Working through a minibinder for a DUF86 protein

The starting design is a helical minibinder of 85 residues that rests against a mostly helical face of its target, a DUF86 domain-containing protein from Muribaculum. All structures and binding outcomes here are computed predictions, not laboratory measurements.

Target sequence: MREAIRDRERLLHIDEAIERLLDGSKSRIDEIREGSLEYYGIVKLLEIIGEAVYKLTSDFRDSHAETPWRQIERMRHVLVHGYYTVRYDFIKEVIETDIPILKSQIQKYLSEFD

Starting binder: SMSGAESDALSAELEATIESDDLSDEEVDAIIEAALNNNEPTGYMLMIIYYAFMKRLKERGNKEMEAKLNALMDRILAKRAARRQ

Predicted starting complex, target first:
């Protein structure tokens, strides 16, 4: 299977995870409590996004440098290994500001495979 | 606004600076202020910066600087929220 097909599948996984994240959180973003089941669901979806970003080929990431791929990957590292430093207001900021930008970028990149 | 490549380069520079063990509390504060005031970091970057510095501050037991870092993050988050409106 060609690397381009794998990159397209990773972009689809990112898009799906973003959609689930936004659907499950934006109407309730100020009501979700740290340590709740909903909170851990949000954290897991962000981890899934970061893992899928990590699995994109370096060729793809280098040719789409508009997206801060390394920062998104490093966010996952913080969520997994630095969880004791994670504040929910950081997560809210990522969801409200950065994730919509990422979604737009991912949609643009997916259109390149059509 | 900052491109993804410029943002990644800034992230790498900040990570390298943060991993130095010899920074004073004043240098930490100045670096964060300069980076965040001039380059409008992403929320991803805020998480990375906070993790790296808070980890060091907790290891050293520097409660005063922990409070200063938290206050700085609160100001940055408020500034970003205001821009969304």
């Amino acid at each position: 299977m060609r690397e381009a097909i794998r990159d397209r599948e990773r972009l689809l996984h990112i898009d799906e995870a973003i959609e689930r994240l936004l659907d499950g959180s934006k109407s309730r973003i100020d009501e979700i409590r740290e340590g709740s089941l909903e909170y851990y669901g949000i954290v897991k979806l962000l981890e899934i996004i970061g893992e899928a970003v990590y699995k994109l080929t370096s060729d793809f990431r280098d040719s789409h440098a508009e997206t801060p791929w390394r920062q998104i990957e490093r966010m996952r590292h913080v969520l997994v290994h630095g969880y004791y430093t994670v504040r929910y207001d950081f997560i809210k900021e990522v969801i409200e500001t950065d994730i919509p930008i990422l979604k737009s970028q991912i949609q643009k990149y997916l259109s390149e495979f059509d | 606004s900052m491109s993804g490549a410029e943002s990644d380069a800034l992230s790498a520079e900040l990570e390298a600076t943060i991993e130095s063990d010899d920074l004073s509390d004043e240098e930490v504060d100045a670096i964060i202020e300069a980076a965040l005031n001039n380059n409008e970091p992403t929320g991803y970057m805020l998480m990375i910066i906070y993790y790296a510095f808070m980890k060091r501050l907790k290891e050293r037991g520097n409660k005063e600087m922990e409070a200063k870092l938290n206050a700085l993050m609160d100001r940055i988050l408020a500034k970003r929220a205001a821009r969304r409106q």

The binder's third helix lays Tyr44, Met47, Ile48, Tyr50 and Tyr51 across a surface that includes target Met75, Val78, Phe90 and Val94. Its first helix runs past target Ala65, Glu66, Pro68 and Gln71, and its fourth meets charged target residues, including Arg87, Glu93 and Glu96. Each mutant is made from the current lead, the best binder so far, and compared with it.

In what direction, if any, would glutamate 15 to alanine and arginine 84 to glutamate move binding?

Result: Neither way; predicted binding stays about level. Binder Glu15 gives up salt bridges to target Arg70 and Arg74. Position 84 loses its own to target Glu93 and Glu96, though it still hydrogen bonds to target Thr97. These charge pairs appear dispensable.

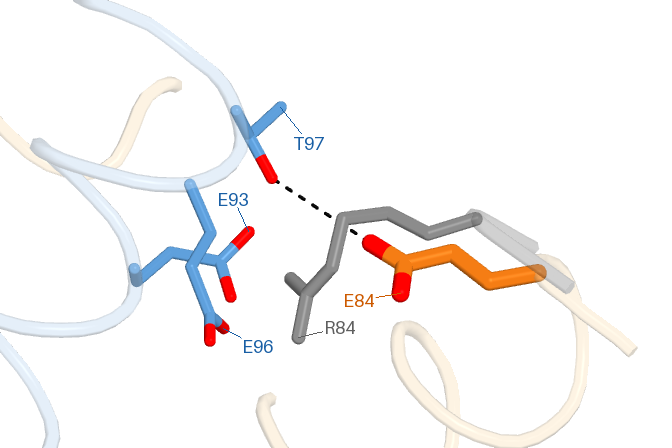
Arginine 84 to glutamate near target Glu93, Glu96 and Thr97, with the old side chain gray, the new one orange and target residues blue. The close-ups each come from a single predicted structure, whose polar contacts are dashed; the description keeps to bonds found in a majority of the models.

Does the mutant with glycine 4 to isoleucine and aspartate 8 to phenylalanine outperform the current lead?

Result: No; predicted performance is on par. Binder Gly4 had a backbone hydrogen bond to target Glu66, and binder Asp8 lay against target Pro68. Neither hydrophobic replacement finds a lasting partner, so those contacts seem to matter little in this design.

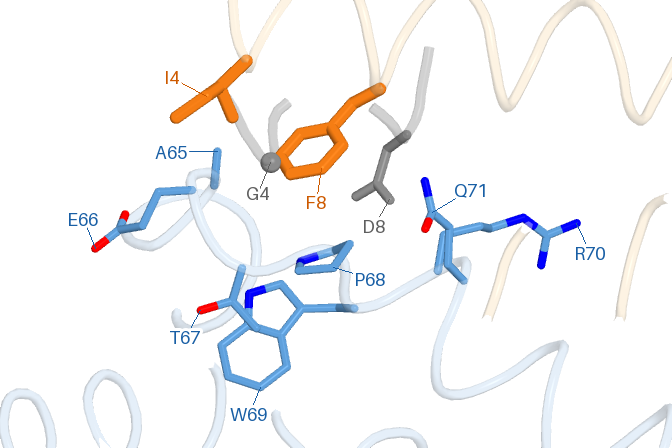
Glycine 4 to isoleucine and aspartate 8 to phenylalanine, beside target Ala65 through Gln71.

How is binding affected by aspartate 8 to asparagine and aspartate 74 to proline?

Result: Negatively, in the prediction. Binder Asn8 leaves target Pro68, while target Arg87 loses its salt bridge with binder Asp74 and its hydrogen bond with binder Asn70. Proline removes a charge and may distort the fourth helix, making it the likelier cause, though it is not tested alone.

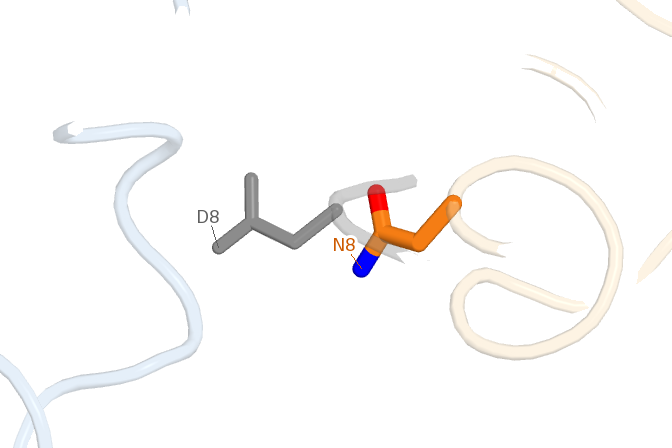
Aspartate 8 to asparagine, with the old binder overlaid on the new pose.

Which way, if any, would aspartate 8 to glycine and lysine 55 to arginine shift binding?

Result: Modelled binding stays roughly put. Binder Gly8 has no side chain to reach target Pro68, and binder Arg55 only grazes target Tyr84, as the lysine did. Again the starting design tolerates losing its Asp8.

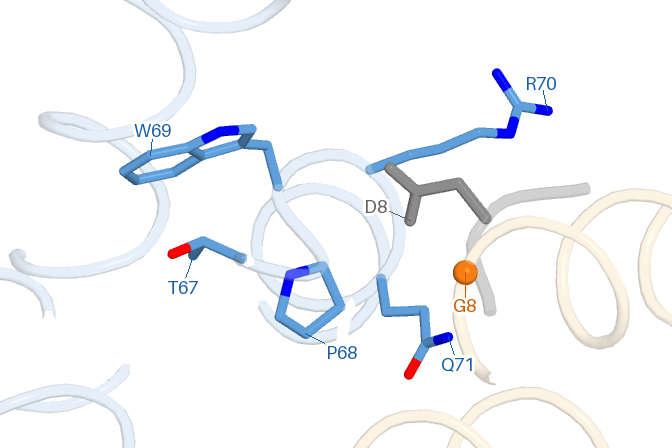
Aspartate 8 to glycine, beside target Thr67 through Gln71.

Is it correct to say that aspartate 8 to arginine with tyrosine 51 to glutamate beats the current lead?

Result: Incorrect; the two are predicted to be comparable. Binder Arg8 merely brushes target Ala65. Binder Glu51 loses the tyrosine's contact with target Gly82 but still meets target Val78 and Thr85, perhaps because its carbon stem partly stands in for the ring.

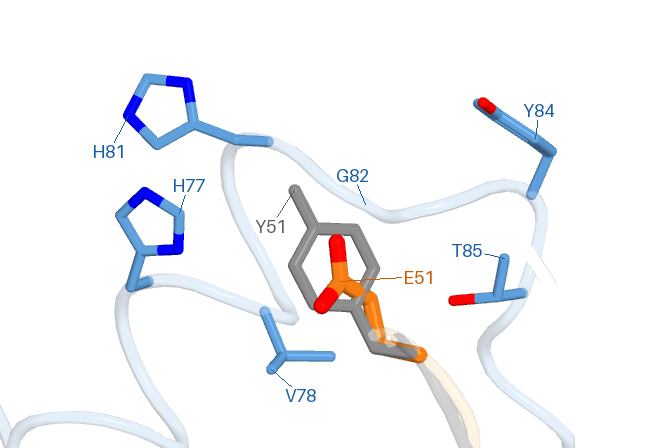
Tyrosine 51 to glutamate, with nearby target residues including Val78, Gly82 and Thr85.

What happens to binding with serine 7 to aspartate and tyrosine 44 to leucine?

Result: Very little, as computed. Binder Asp7 loses the serine's side-chain hydrogen bond to target Gln71 but keeps the backbone one. Binder Leu44 no longer reaches target Pro68 or Ile72, yet still covers target Met75 and Val94, suggesting that a smaller hydrophobic residue can serve here.

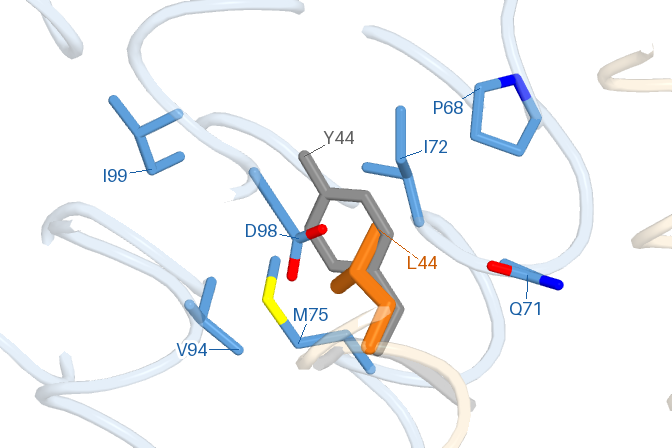
Tyrosine 44 to leucine, among target residues including Pro68, Ile72, Met75 and Val94.

In what direction, if any, would serine 1 to alanine and alanine 52 to glutamine move binding?

Result: Upward, by prediction, and this mutant becomes the current lead. Binder position 1 has no stable contact before or after. The longer Gln52 just reaches target Arg74, and binder Tyr51 gains contact with target His77, while some contacts elsewhere disappear. These small shifts do not clearly explain the gain.

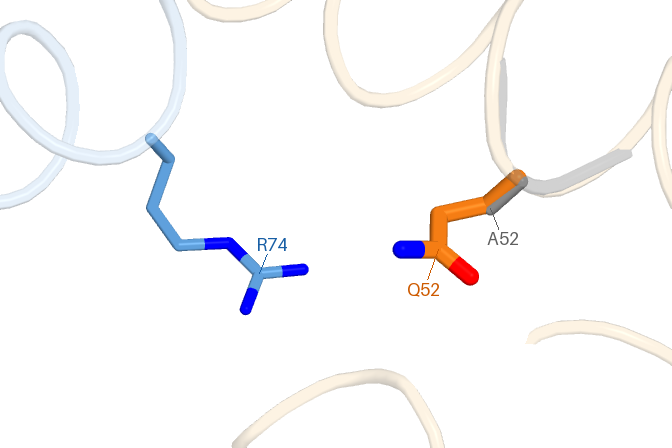
Alanine 52 to glutamine, near target Arg74.

Does adding serine 3 to threonine and lysine 58 to arginine improve on the current lead?

Result: Yes; predicted binding is far better, and both mutations are carried forward. Neither position had a steady partner before. Now binder Thr3 lightly touches target Ala65 and Glu66, binder Arg58 skims target Tyr84 and Thr85, and binder Ala5 settles against target Ala65. The binder's N-terminus may be better seated, but the visible changes are modest, and neither mutation can be credited alone.

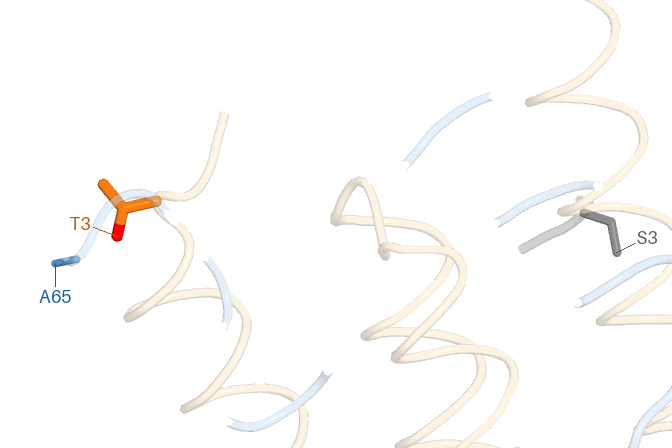
Serine 3 to threonine near target Ala65, with the old binder overlaid on the new pose.

How is binding affected by serine 7 to threonine and methionine 45 to glutamine?

Result: Very negatively, in the prediction. Both binder positions lose their hydrogen bonds to target Gln71, although Gln45 still leans on it. The backbone bonds from binder Gly4 and Ala5 to the target's Ala65–Glu66 loop also vanish. Disturbing the fit around target Gln71 may dislodge the start of the binder's first helix.

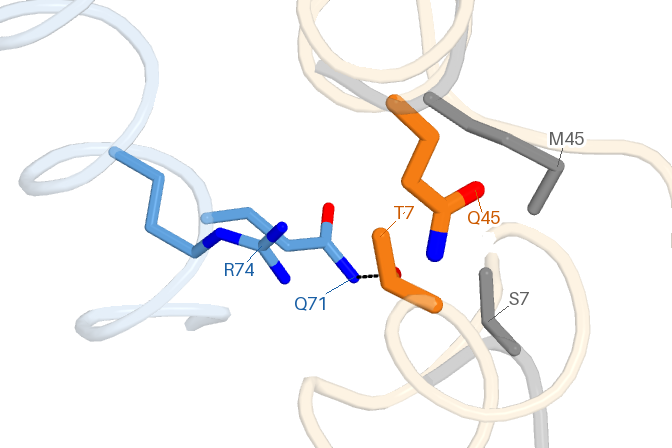
Serine 7 to threonine and methionine 45 to glutamine near target Gln71 and Arg74, with the old binder overlaid on the new pose.

Which way, if any, would serine 7 to aspartate and methionine 73 to leucine move binding?

Result: Sharply downward, as modelled. Binder Leu73 contacts target Phe90, as methionine did. Binder Asp7 touches target Gln71 without hydrogen bonding, and binder Asp8 loses its bond to the backbone of target Trp69. Aspartate 7 was tolerated earlier, so either this lead is more sensitive there or the leucine shares the blame.

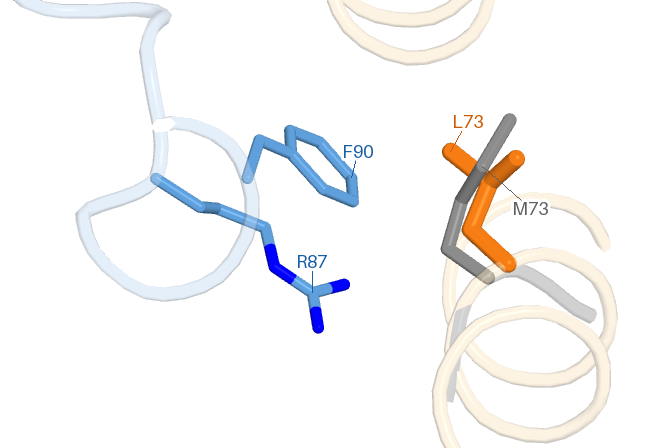
Methionine 73 to leucine, near target Arg87 and Phe90.

Is it correct to say that serine 7 to asparagine with arginine 84 to aspartate outperforms the current lead?

Result: Incorrect; expected performance is on par. Binder Asp84 abandons the arginine's contacts with target Glu93, Glu96 and Thr97, again at no apparent cost. Binder Asn7 drops the side-chain hydrogen bond to target Gln71 but retains the backbone one, which may matter more than serine itself.

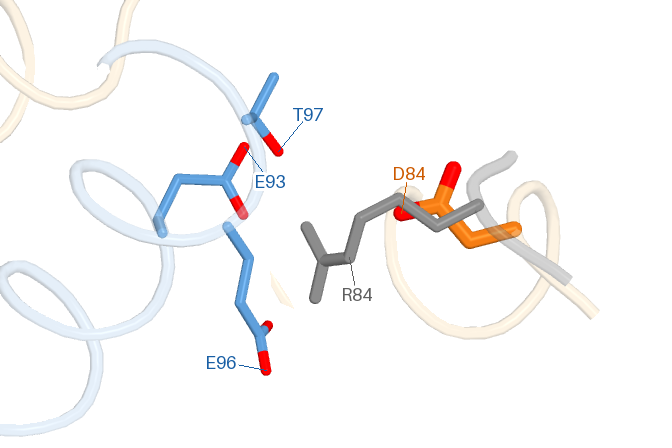
Arginine 84 to aspartate, near target Glu93, Glu96 and Thr97.

How does binding respond to alanine 5 to glycine and tyrosine 44 to aspartate?

Result: It is predicted to fall steeply. Binder Gly5 lets go of target Ala65. Binder Asp44 loses the ring's packing against target Pro68, Ile72 and Val94 and brings a negative charge close to target Asp98. Lost packing, repulsion and glycine's flexibility could all contribute.

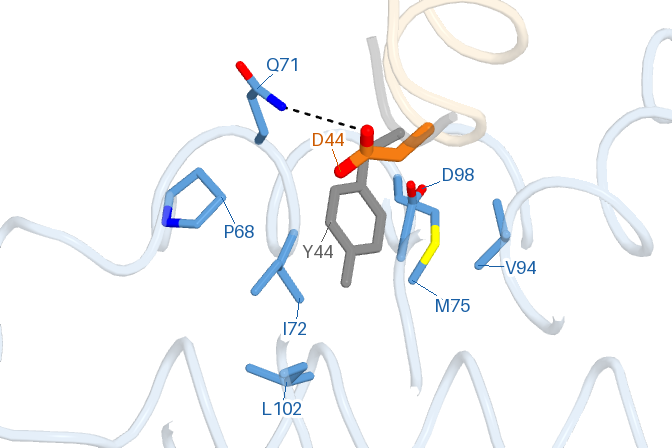
Tyrosine 44 to aspartate, among target residues including Gln71, Met75, Val94 and Asp98.

In what direction, if any, would glycine 4 to tyrosine and methionine 47 to valine move binding?

Result: Far downward, by prediction. Binder Tyr4 lies against target Glu66, Pro68 and Ile101, but binder positions 4 and 5 lose their backbone bonds to the target loop. Binder Val47 keeps target Met75, Val78 and Phe90 while falling short of target Leu79 and Ile91. A loosened N-terminus or an underfilled hydrophobic patch could be responsible.

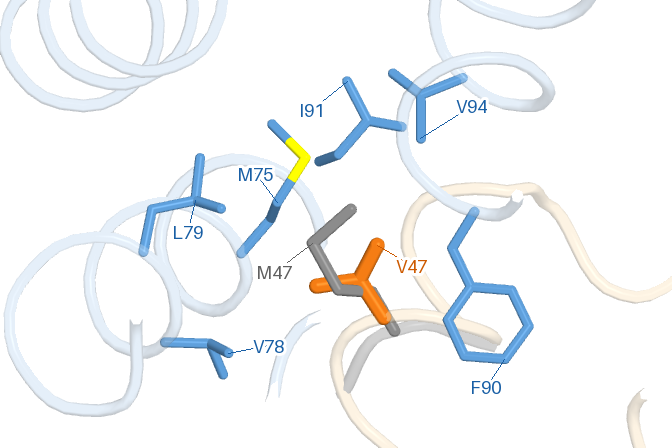
Methionine 47 to valine, among target Met75, Val78, Leu79, Phe90, Ile91 and Val94.

Does the mutant with aspartate 8 to histidine and arginine 58 to histidine beat the current lead?

Result: No; it is predicted to underperform badly. In this lead, binder Asp8 hydrogen bonds to the backbone of target Trp69, Arg70 and Gln71, at the start of a helix, where a carboxylate is well suited. Neither histidine holds a contact, and the bonds to the target loop disappear. The starting design's Asp8 lacked this network, which may explain its earlier tolerance, although losing binder Arg58 could also count.

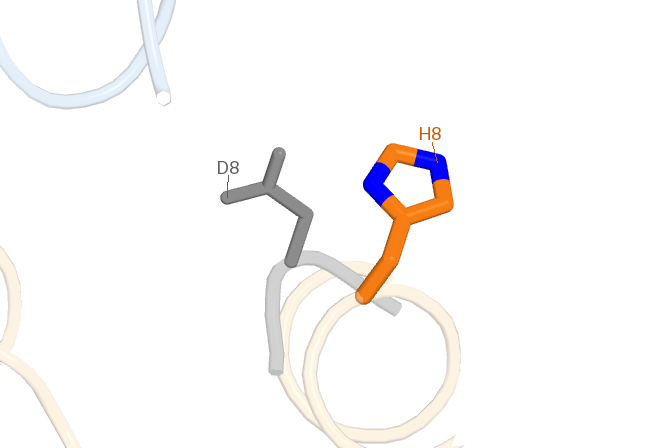
Aspartate 8 to histidine, with the old binder overlaid on the new pose.

How is binding affected by glycine 43 to phenylalanine and leucine 77 to arginine?

Result: Hardly at all, as computed. Binder Phe43 keeps the backbone bond to target Asp98 and adds packing that includes target Val94 and Thr97. Binder Arg77 gains a salt bridge to target Asp89 but sits near the like-charged target Arg87, and binder Arg80 loses its bridge to target Glu93. Gains and losses may cancel.

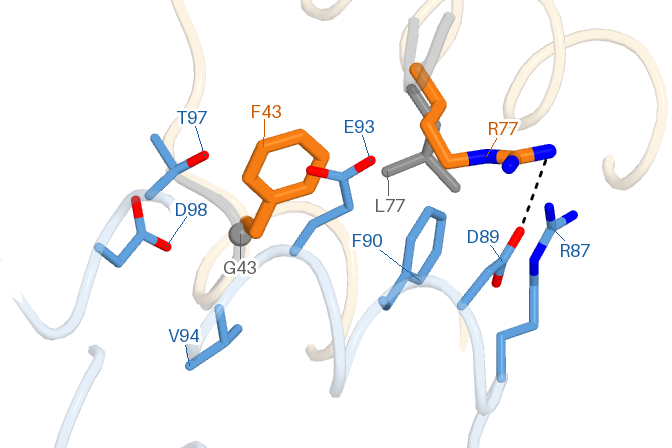
Glycine 43 to phenylalanine and leucine 77 to arginine, with target residues including Arg87, Asp89, Glu93 and Asp98.

Which way, if any, would leucine 57 to alanine and alanine 81 to lysine shift binding?

Result: Neither way; predicted binding is about the same. Neither binder position holds a lasting contact with the target before or after, which fits the lack of effect.

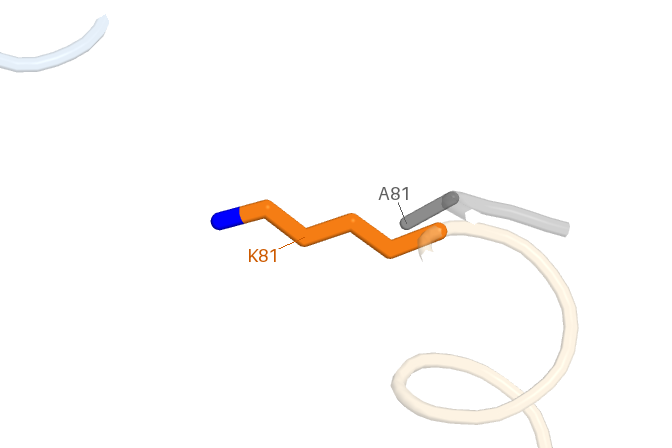
Alanine 81 to lysine on the binder.

Is it correct to say that glycine 4 to tyrosine with methionine 45 to histidine outperforms the current lead?

Result: Incorrect; modelled binding is much worse. Binder Tyr4 and Ala5 part from the target loop, while binder positions 7 and 45 lose their backbone bonds to target Gln71. Both Tyr4 mutants lose the loop bonds, but both replacements of binder Met45 also accompany large drops, so the cause remains open.

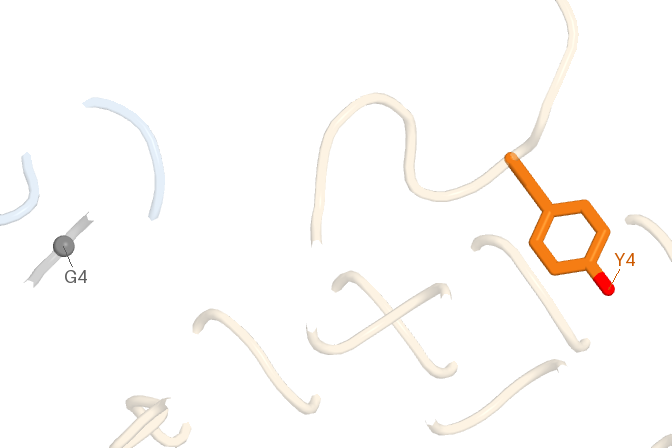
Glycine 4 to tyrosine, with the old binder overlaid on the new pose.

The best design overall carries serine 1 to alanine, serine 3 to threonine, alanine 52 to glutamine and lysine 58 to arginine. It is predicted to bind far better than the start, with a confidently modelled interface.

Final binder: AMTGAESDALSAELEATIESDDLSDEEVDAIIEAALNNNEPTGYMLMIIYYQFMKRLRERGNKEMEAKLNALMDRILAKRAARRQ

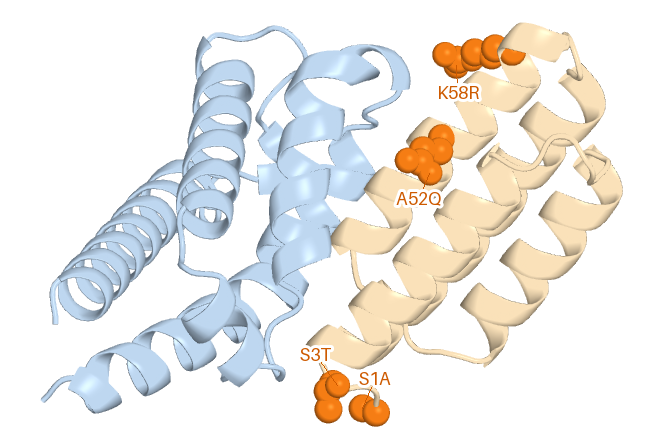
The final complex, with the target pale blue, the binder pale orange and side chains that differ from the start as orange spheres.

Against this target, the predictions favor a hydrophobic centre, with binder Tyr44 and Met47 covering target Met75, Leu79, Phe90, Ile91 and Val94. Binder position 44 appears to accept tyrosine or leucine, and position 47 is safest with methionine's reach. Aspartate at 44, valine at 47, leucine at 73 and proline at 74 all occur in poorer mutants, each with a second mutation, so they are suspects to avoid.

The predictions also favor a first helix seated closely against target Ala65 through Gln71. In the improved binder, that means small Gly4 and Ala5 for backbone pairing, Asp8 at the start of the target helix, and serine or asparagine at position 7 alongside Met45 to hold target Gln71. Every large predicted loss disturbs this region, so bulk at binder position 4 and polar replacements for Met45 look risky.

The salt bridges from binder positions 15 and 84 seem optional, and extra contacts do not guarantee improvement. The predicted gains come with mutations at or beyond the rim of the interface that leave its central residues in place.